# A nanobody interface with a DUF3703 domain-containing protein

The starting design is a 122-residue nanobody (VHH) set against a largely helical surface of a DUF3703 domain-containing protein from Actinomycetes. All structures and outcomes here are computer predictions, not measurements.

Target sequence: MTRMPERIRAAYNAEMYDVGTTSEDAQKWIHLEQAHILAQPYPWPHTRNHVAMLTLALRQRDWREARGQLVRIVVAAPGSVLGRYPSGNTGRTAAGLTTPMPIPDQLANLLTNSA

Starting design: QVQLVESGGGSAQPGGSLRLSCAVSGSDLEIPLAGWFRQAPGKQRELVARINAILGRTNYADSVKGRFTISRDNGWNTVYLQSNSLKPEDSAVYYCNVVEAEEGSDYSDEYWGQGTQVTVSS

In silico complex, binder last:
Amino acid sequence: MTRMPERIRAAYNAEMYDVGTTSEDAQKWIHLEQAHILAQPYPWPHTRNHVAMLTLALRQRDWREARGQLVRIVVAAPGSVLGRYPSGNTGRTAAGLTTPMPIPDQLANLLTNSA
Amino acid sequence: QVQLVESGGGSAQPGGSLRLSCAVSGSDLEIPLAGWFRQAPGKQRELVARINAILGRTNYADSVKGRFTISRDNGWNTVYLQSNSLKPEDSAVYYCNVVEAEEGSDYSDEYWGQGTQVTVSS
């Protein structure tokens, strides 16, 4: 099981931190989605990210998102450990559990330069 | 010890511009987040602009989008807020904020400047 590289950890922690500092819900979800893409290979950061998504969904009374996040919390660590996660997936319920998505250029650059 | 020194505040007319600066000193660590917050009397402190130095990403409050620009001087550890098209509603004390992460830590330390007053008269 590979440890999260330090620069990726710093980016992940920064995105998770800023969920609490912005008041705009759409921006909170952008932070959580970026953190999800970075965290998928790593069991604990991946699960922590989904717990934060569940928390936000509950505060917004978004029950469809909340149910999807409950499922994702259960499968996140096993998926990370087994290497079975869809590259670039945002982690949102609407994205689908197994759907690969394009990695945004900024994150792709970070992942390439931090390897 | 991280220290933040803000400057550039003052008075402006509606439609005017101010450039706020925040000099960051005393840090040996990469600073992943820097930003500007503001607090008007009787209101909670709110985020105005944020820059994520690792991702190269900026975020703005809806109330300032298109008018304010956050930037950073790569060589001098200075964070700027260019505040254009100022409105009386922008009057507040503006605070510089940086968030520093220790290597290998899941926790971050945040630091604040002393604040600089921006007043937009009507």
């Amino acid at each position: 099981m590979t440890r999260m590289p330090e620069r990726i950890r710093a980016a992940y922690n920064a995105e998770m931190y800023d969920v609490g500092t912005t008041s705009e819900d759409a921006q909170k979800w952008i932070h959580l989605e970026q953190a999800h893409i970075l965290a998928q290979p790593y069991p604990w950061p991946h699960t922590r990210n989904h717990v934060a998504m569940l928390t936000l969904a509950l505060r917004q009374r978004d029950w469809r998102e909340a149910r999807g996040q409950l499922v994702r919390i259960v499968v996140a660590a096993p998926g990370s450990v087994l290497g079975r996660y869809p590259s670039g997936n945002t982690g949102r319920t609407a994205a689908g559990l197994t759907t690969p998505m394009p990695i945004p250029d900024q994150l792709a650059n970070l992942l390439t330069n931090s390897a | 010890q991280v220290q933040l020194v803000e400057s550039g505040g003052g008075s402006a007319q509606p439609g005017g511009s101010l450039r706020l600066s925040c000099a960051v000193s005393g840090s040996d660590l990469e600073i992943p987040l820097a930003g500007w917050f503001r607090q008007a009397p009787g209101k909670q402190r709110e985020l105005v602009a944020r820059i994520n130095a690792i991702l190269g990403r900026t975020n703005y409050a809806d109330s300032v989008k298109g008018r304010f620009t956050i930037s950073r001087d790569n060589g001098w550890n200075t964070v700027y807020l260019q505040s254009n098209s100022l409105k009386p509603e922008d009057s507040a004390v503006y605070y510089c904020n940086v968030v520093e992460a220790e290597e290998g830590s899941d926790y971050s330390d945040e630091y604040w400047g002393q604040g600089t007053q921006v007043t937009v008269s009507s």

Numbering is sequential along each chain, not by an antibody scheme. In CDR1, binder Glu30 forms a salt bridge with target Arg7. In CDR2, binder Arg50 and Arg57 pair with target Asp18 and Glu15. CDR3 runs along target Glu6, Arg9, Asn13 and Tyr17, while framework Phe37 rests on target Thr21.

All mutations are in the binder. Each trial is compared with the parent sequence, the best design at that point.

## The CDR2 contacts

Trial 1 makes p.Ile54Val, shortening a side chain that lies against target Arg7, Ala10, Ala11 and Leu110. The mutation is expected to hurt, and the parent sequence stays. The variant cannot be placed reliably, so its contacts offer no explanation. This particular interface may have little margin for lost nonpolar surface.

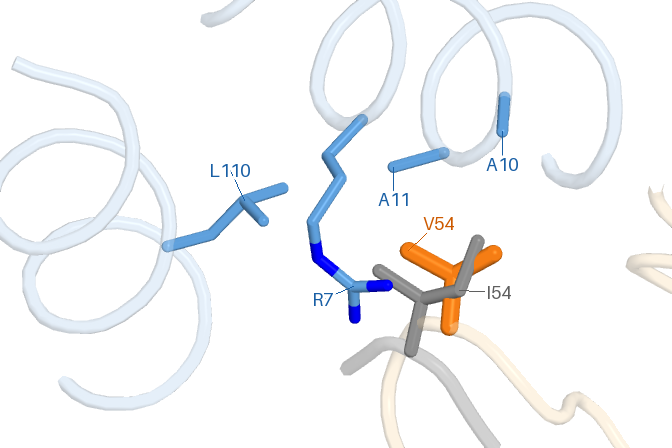
The p.Ile54Val site with target Arg7, Ala10, Ala11 and Leu110, showing the old side chain in gray, the new in orange and target residues in blue. Dashes in these pictures mark polar contacts in a single prediction; the discussion ignores those that don't recur across predictions.

Trial 2 introduces p.Arg57Thr, removing the salt bridge to target Glu15. It is predicted to strengthen binding and is carried forward. Thr57 sits against target Gln106, binder Asn52 now hydrogen-bonds to Glu15, and binder Ser108 meets target Tyr17, although binder Asp106 loses its salt bridge to target Arg9. A compact side chain may let the loop settle while Glu15 finds another partner.

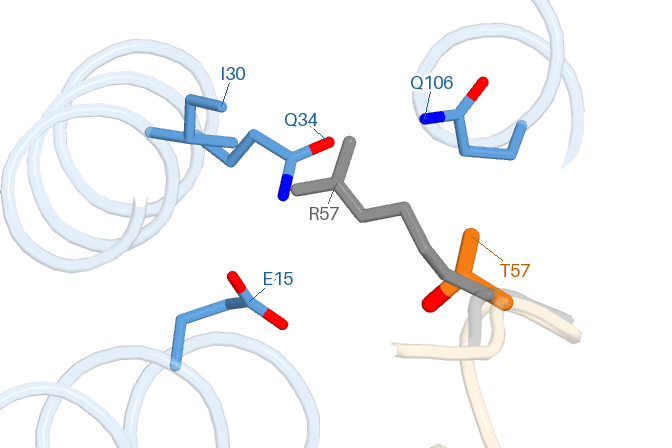
The p.Arg57Thr site with target Glu15, Ile30, Gln34 and Gln106.

## CDR1 and CDR3 along the Arg9–Tyr17 stretch

Trial 3 combines p.Asp28Ile and p.Ser105Thr. Asp28 has no lasting contact, and Ser105 only grazes target Arg9 and Asn13. Predicted binding is essentially unchanged, and neither is kept. Neither new residue engages the target consistently, which probably explains the indifference, and binder Glu103 loses its packing against target Glu6.

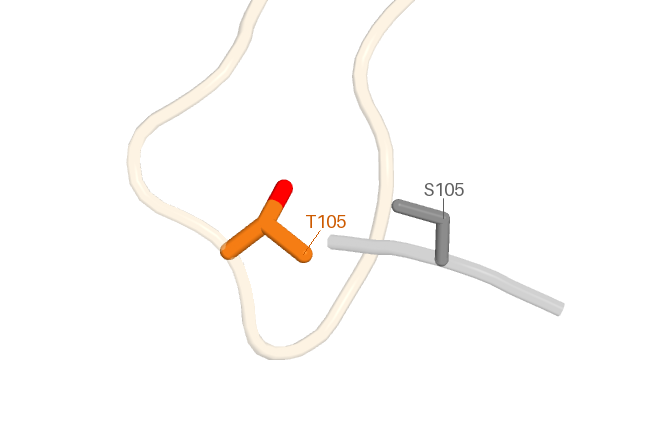
The p.Ser105Thr site, with the old binder overlaid on the new pose and no target residue near enough to draw.

Trial 4 pairs p.Pro32Ile with p.Asp106Phe. Pro32 brushes target Ala14, while Asp106 lies loosely beside target Arg9, Asn13, Trp44 and Arg48. The pair is computed to be favorable, and both enter the parent sequence. Ile32 covers target Ala10, Asn13 and Ala14, and Phe106 nestles among target Met4, Arg9, Tyr12, Trp44 and Pro45. Binder Arg50 also gains a hydrogen bond to target Thr21, while binder Ser108 loosens from Tyr17. Added nonpolar burial is a plausible cause, but the trial cannot divide the credit.

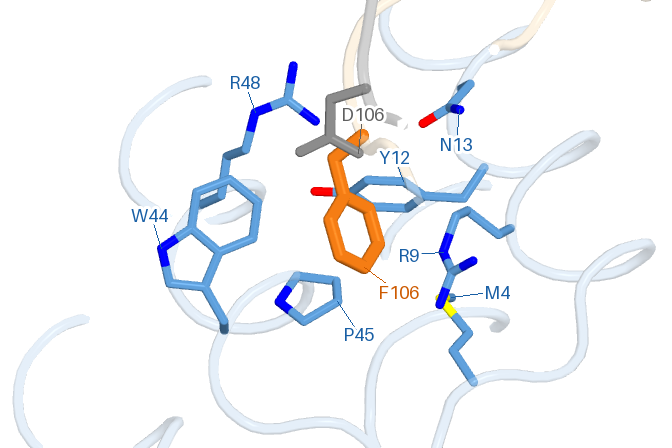
The p.Asp106Phe site with target Met4, Arg9, Tyr12, Asn13, Trp44, Pro45 and Arg48.

Trial 5 tests p.Glu110Asp, where the glutamate both hydrogen-bonds to and leans on target Tyr17. The computed effect is neutral, so Glu110 stays. Aspartate keeps both interactions, suggesting that either carboxylate can reach the tyrosine, though binder Leu47 and Arg50 lose contact with target Thr21.

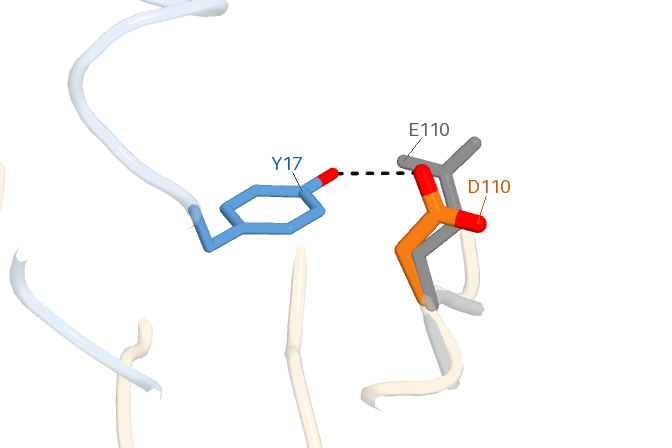
The p.Glu110Asp site with target Tyr17.

Trial 6 makes p.Leu33Arg and p.Ser105Pro. Leu33 rests on target Ala14, Tyr17 and Asp18, and Ser105 forms a backbone hydrogen bond with target Asn13. Together they are predicted to weaken binding greatly, and both are dropped. No dependable binding arrangement emerges. Arginine may put charge into a snug nonpolar site, and proline restricts the backbone and lacks an amide hydrogen. Either could be responsible.

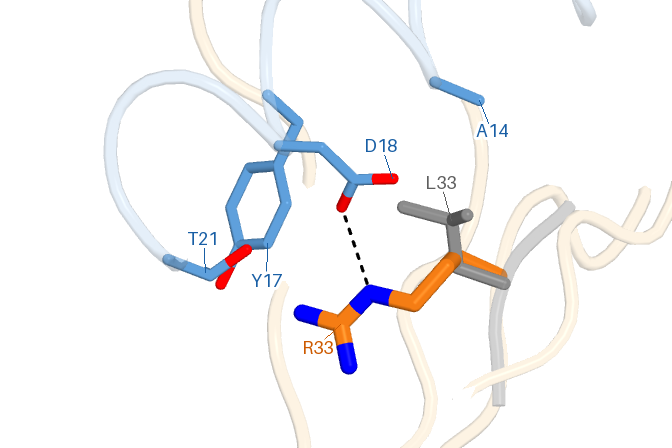
The p.Leu33Arg site with target Ala14, Tyr17, Asp18 and Thr21.

Trial 7 joins p.Ile32Tyr, at the contact with target Ala10, Asn13 and Ala14, to p.Ser105Thr, at the backbone bond to Asn13. This combination is expected to hurt and is set aside. Thr105 preserves the bond, whereas Tyr32 touches Ala10 and Asn13 but loses Ala14. The ring may fit this shallow surface poorly, although it is not tested alone.

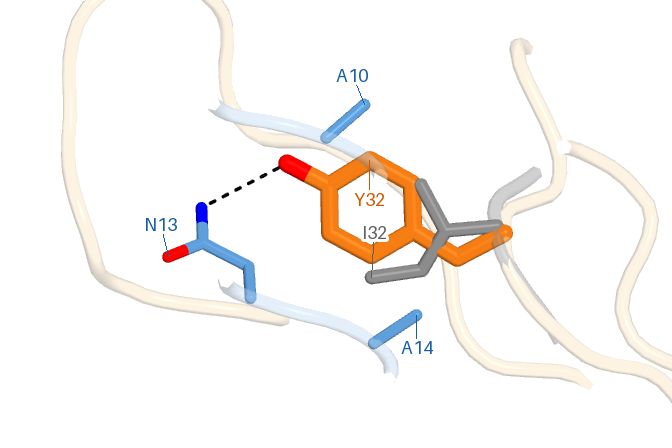
The p.Ile32Tyr site with target Ala10, Asn13 and Ala14.

## The Ala10–Ala11 patch and the Tyr17 flank

Trial 8 applies p.Ile54Val to the current parent sequence, where Ile54 still meets target Arg7, Ala10, Ala11 and Leu110. Little change in binding is predicted, and isoleucine remains. Valine keeps all but Arg7, and the bond from binder Arg50 to target Thr21 disappears. The contrast with trial 1 suggests that contacts gained since then cushion the shortening.

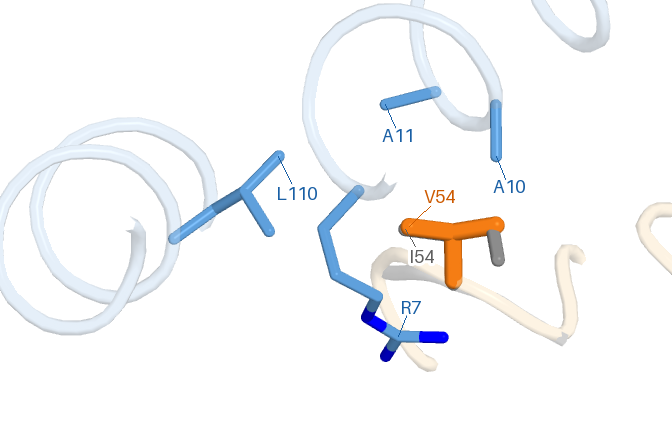
The p.Ile54Val site with target Arg7, Ala10, Ala11 and Leu110.

Trial 9 introduces p.Ser108Val at a residue that only skims target Asn13 and Tyr17. It is expected to help and joins the parent sequence. Val108 presses against both, probably because its branched nonpolar side chain fills space that serine leaves open. The gain comes even though binder Ile32 withdraws from target Ala10, and binder Leu47 and Arg50 from target Thr21.

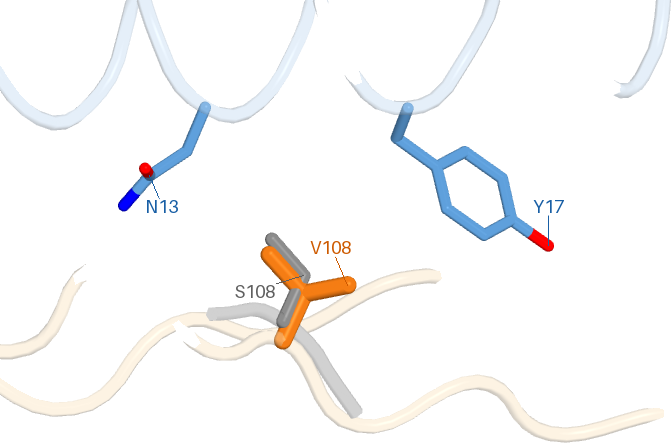
The p.Ser108Val site with target Asn13 and Tyr17.

Trial 10 combines p.Ala101Ser, in faint contact with target Asn13, and p.Glu110Asp, at the hydrogen bond to target Tyr17. The pair is computed to be neutral and is not adopted. Ser101 hydrogen-bonds to target Arg9 and Asn13, and Asp110 holds Tyr17. Binder Ile54 gains a backbone bond to target Arg7, while binder Leu33 leaves target Asp18. The new bonds may simply replace bonds to water.

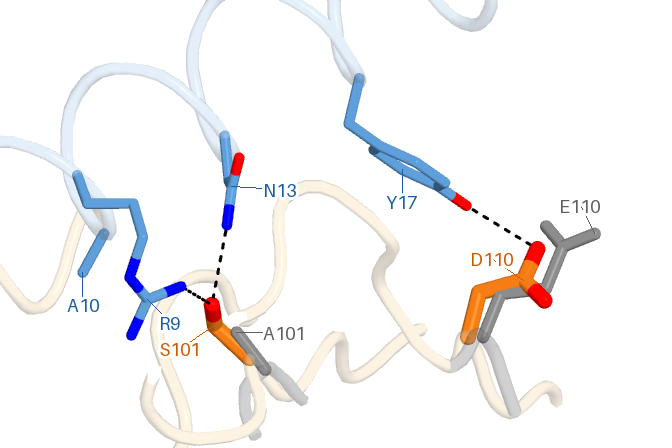
The p.Glu110Asp and p.Ala101Ser sites with target Arg9, Ala10, Asn13 and Tyr17.

## Around Asn13 and the neighboring surfaces

Trial 11 makes p.Ile32Gly, removing the side chain that covers target Asn13 and Ala14. It is computed to be strongly unfavorable, so Ile32 stays. Gly32 holds no stable contact. Binder Leu33 loses target Tyr17, binder Gly104 loses its backbone bond to target Glu6, and binder Leu47 and Leu55 shift their contacts. These widespread changes suggest that Ile32 helps seat the binder as well as burying surface.

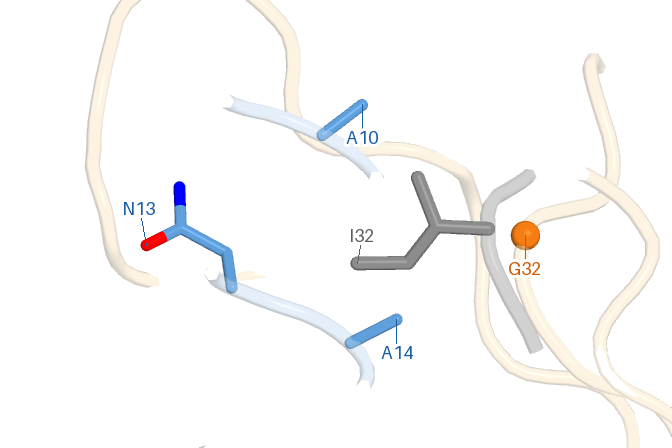
The p.Ile32Gly site with target Ala10, Asn13 and Ala14.

Trial 12 tests p.Ser105Thr alone, at the backbone hydrogen bond to target Asn13. No clear change in binding is predicted, and serine remains. The bond persists, as expected of a main-chain contact. This also points toward Tyr32 as the likelier liability in trial 7.

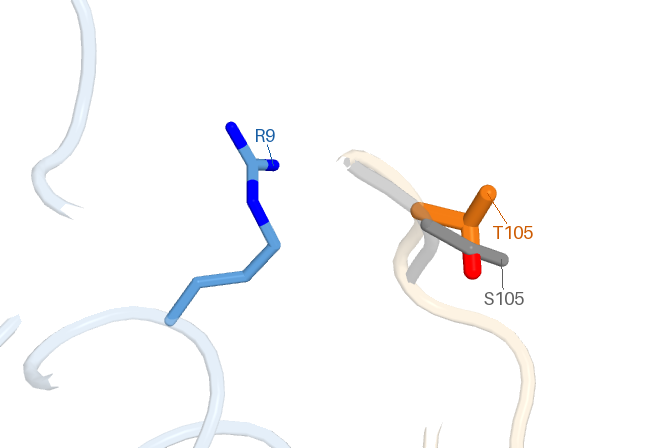
The p.Ser105Thr site with target Arg9.

Trial 13 pairs p.Ile54Val, against target Arg7, Ala10, Ala11 and Leu110, with p.Ala101Ser, lightly touching target Asn13. The prediction stays level, and the parent sequence stands. Val54 gives up Arg7 while Ser101 bonds to Asn13. The two could be individually minor or could cancel.

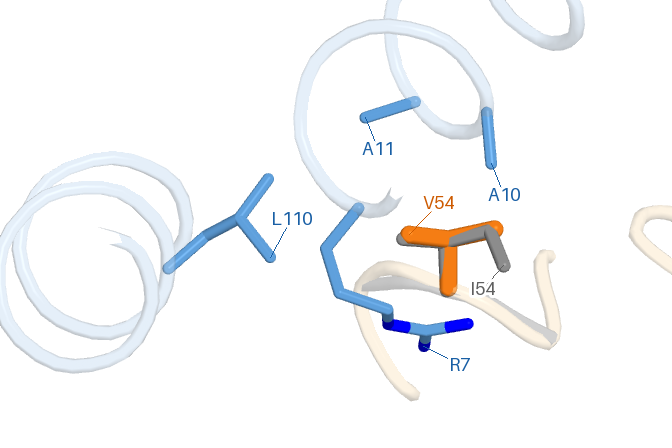
The p.Ile54Val site with target Arg7, Ala10, Ala11 and Leu110.

Trial 14 makes p.Ile54Val alone, at that same patch. It is expected neither to help nor to hurt, and is not kept. Val54 retains only target Ala10 and Ala11, and binder Leu33 loses target Asp18. In this parent sequence, covering the alanines appears sufficient.

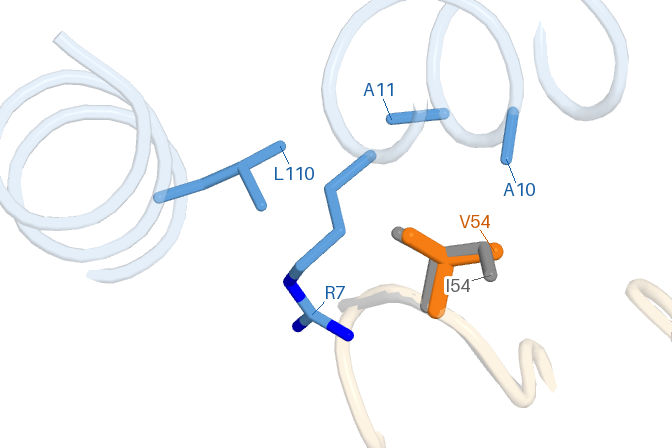
The p.Ile54Val site with target Arg7, Ala10, Ala11 and Leu110.

Trial 15 isolates p.Ala101Ser, beside target Asn13. Computed binding hardly moves, and alanine stays. Serine again hydrogen-bonds to Asn13, but this bond probably only repays the cost of shedding water.

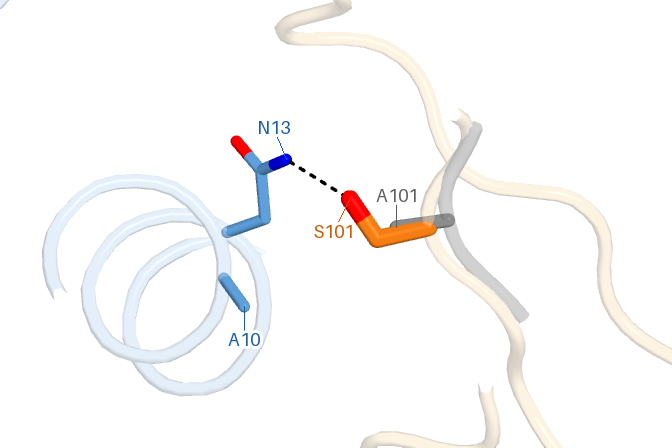
The p.Ala101Ser site with target Ala10 and Asn13.

Trial 16 introduces p.Phe106Arg, replacing the ring held among target Met4, Arg9, Tyr12, Trp44 and Pro45. The mutation is predicted to weaken binding and is discarded. Arg106 merely brushes target Asn13, binder Val108 loses its packing there, and binder Leu55 shifts from target Gln106 toward Ala11 and Glu15. Like aspartate before it, arginine fails to fill the pocket, suggesting a preference for an uncharged ring.

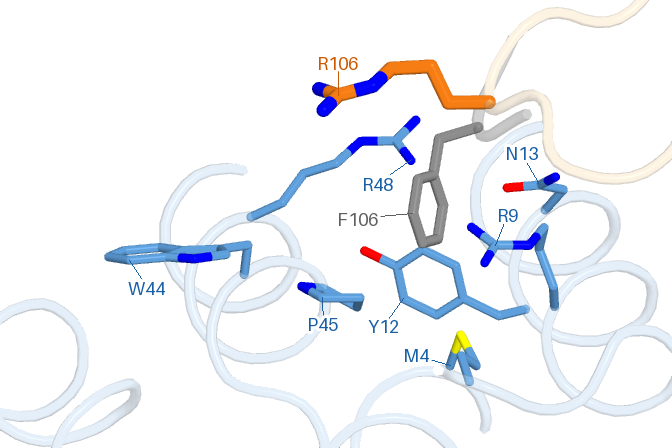
The p.Phe106Arg site with target Met4, Arg9, Tyr12, Asn13, Trp44, Pro45 and Arg48.

## The resulting interface

The best design overall comes from trial 9 and carries p.Pro32Ile, p.Arg57Thr, p.Asp106Phe and p.Ser108Val. It is predicted to bind far better than the start, with a confidently modelled interface.

Final design: QVQLVESGGGSAQPGGSLRLSCAVSGSDLEIILAGWFRQAPGKQRELVARINAILGTTNYADSVKGRFTISRDNGWNTVYLQSNSLKPEDSAVYYCNVVEAEEGSFYVDEYWGQGTQVTVSS

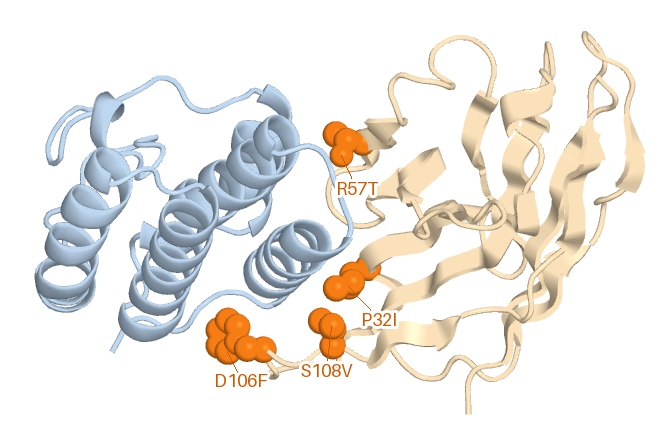
The whole final complex, with the target in pale blue, the binder in pale orange and side chains that differ from the start as orange spheres.

The predictions favor close nonpolar coverage of the target helix bearing Asn13, Ala14 and Tyr17. Binder position 32 suits a branched aliphatic residue such as isoleucine, with Leu33 alongside and valine at 108. Position 106 favors an aromatic ring in the pocket lined by target Met4, Tyr12, Trp44 and Pro45. At 57, compact threonine is preferred to arginine despite the lost salt bridge. Isoleucine is the safer choice at 54, although valine is tolerated in the later designs.

Binder Glu30 and Arg50 retain salt bridges to target Arg7 and Asp18, but neither is tested by mutation. Conservative changes at binder 101, 105 and 110 bring no predicted gain, even when they add hydrogen bonds. The predictions argue against glycine and probably tyrosine at 32, charged residues at 106, and the combination of arginine at 33 with proline at 105.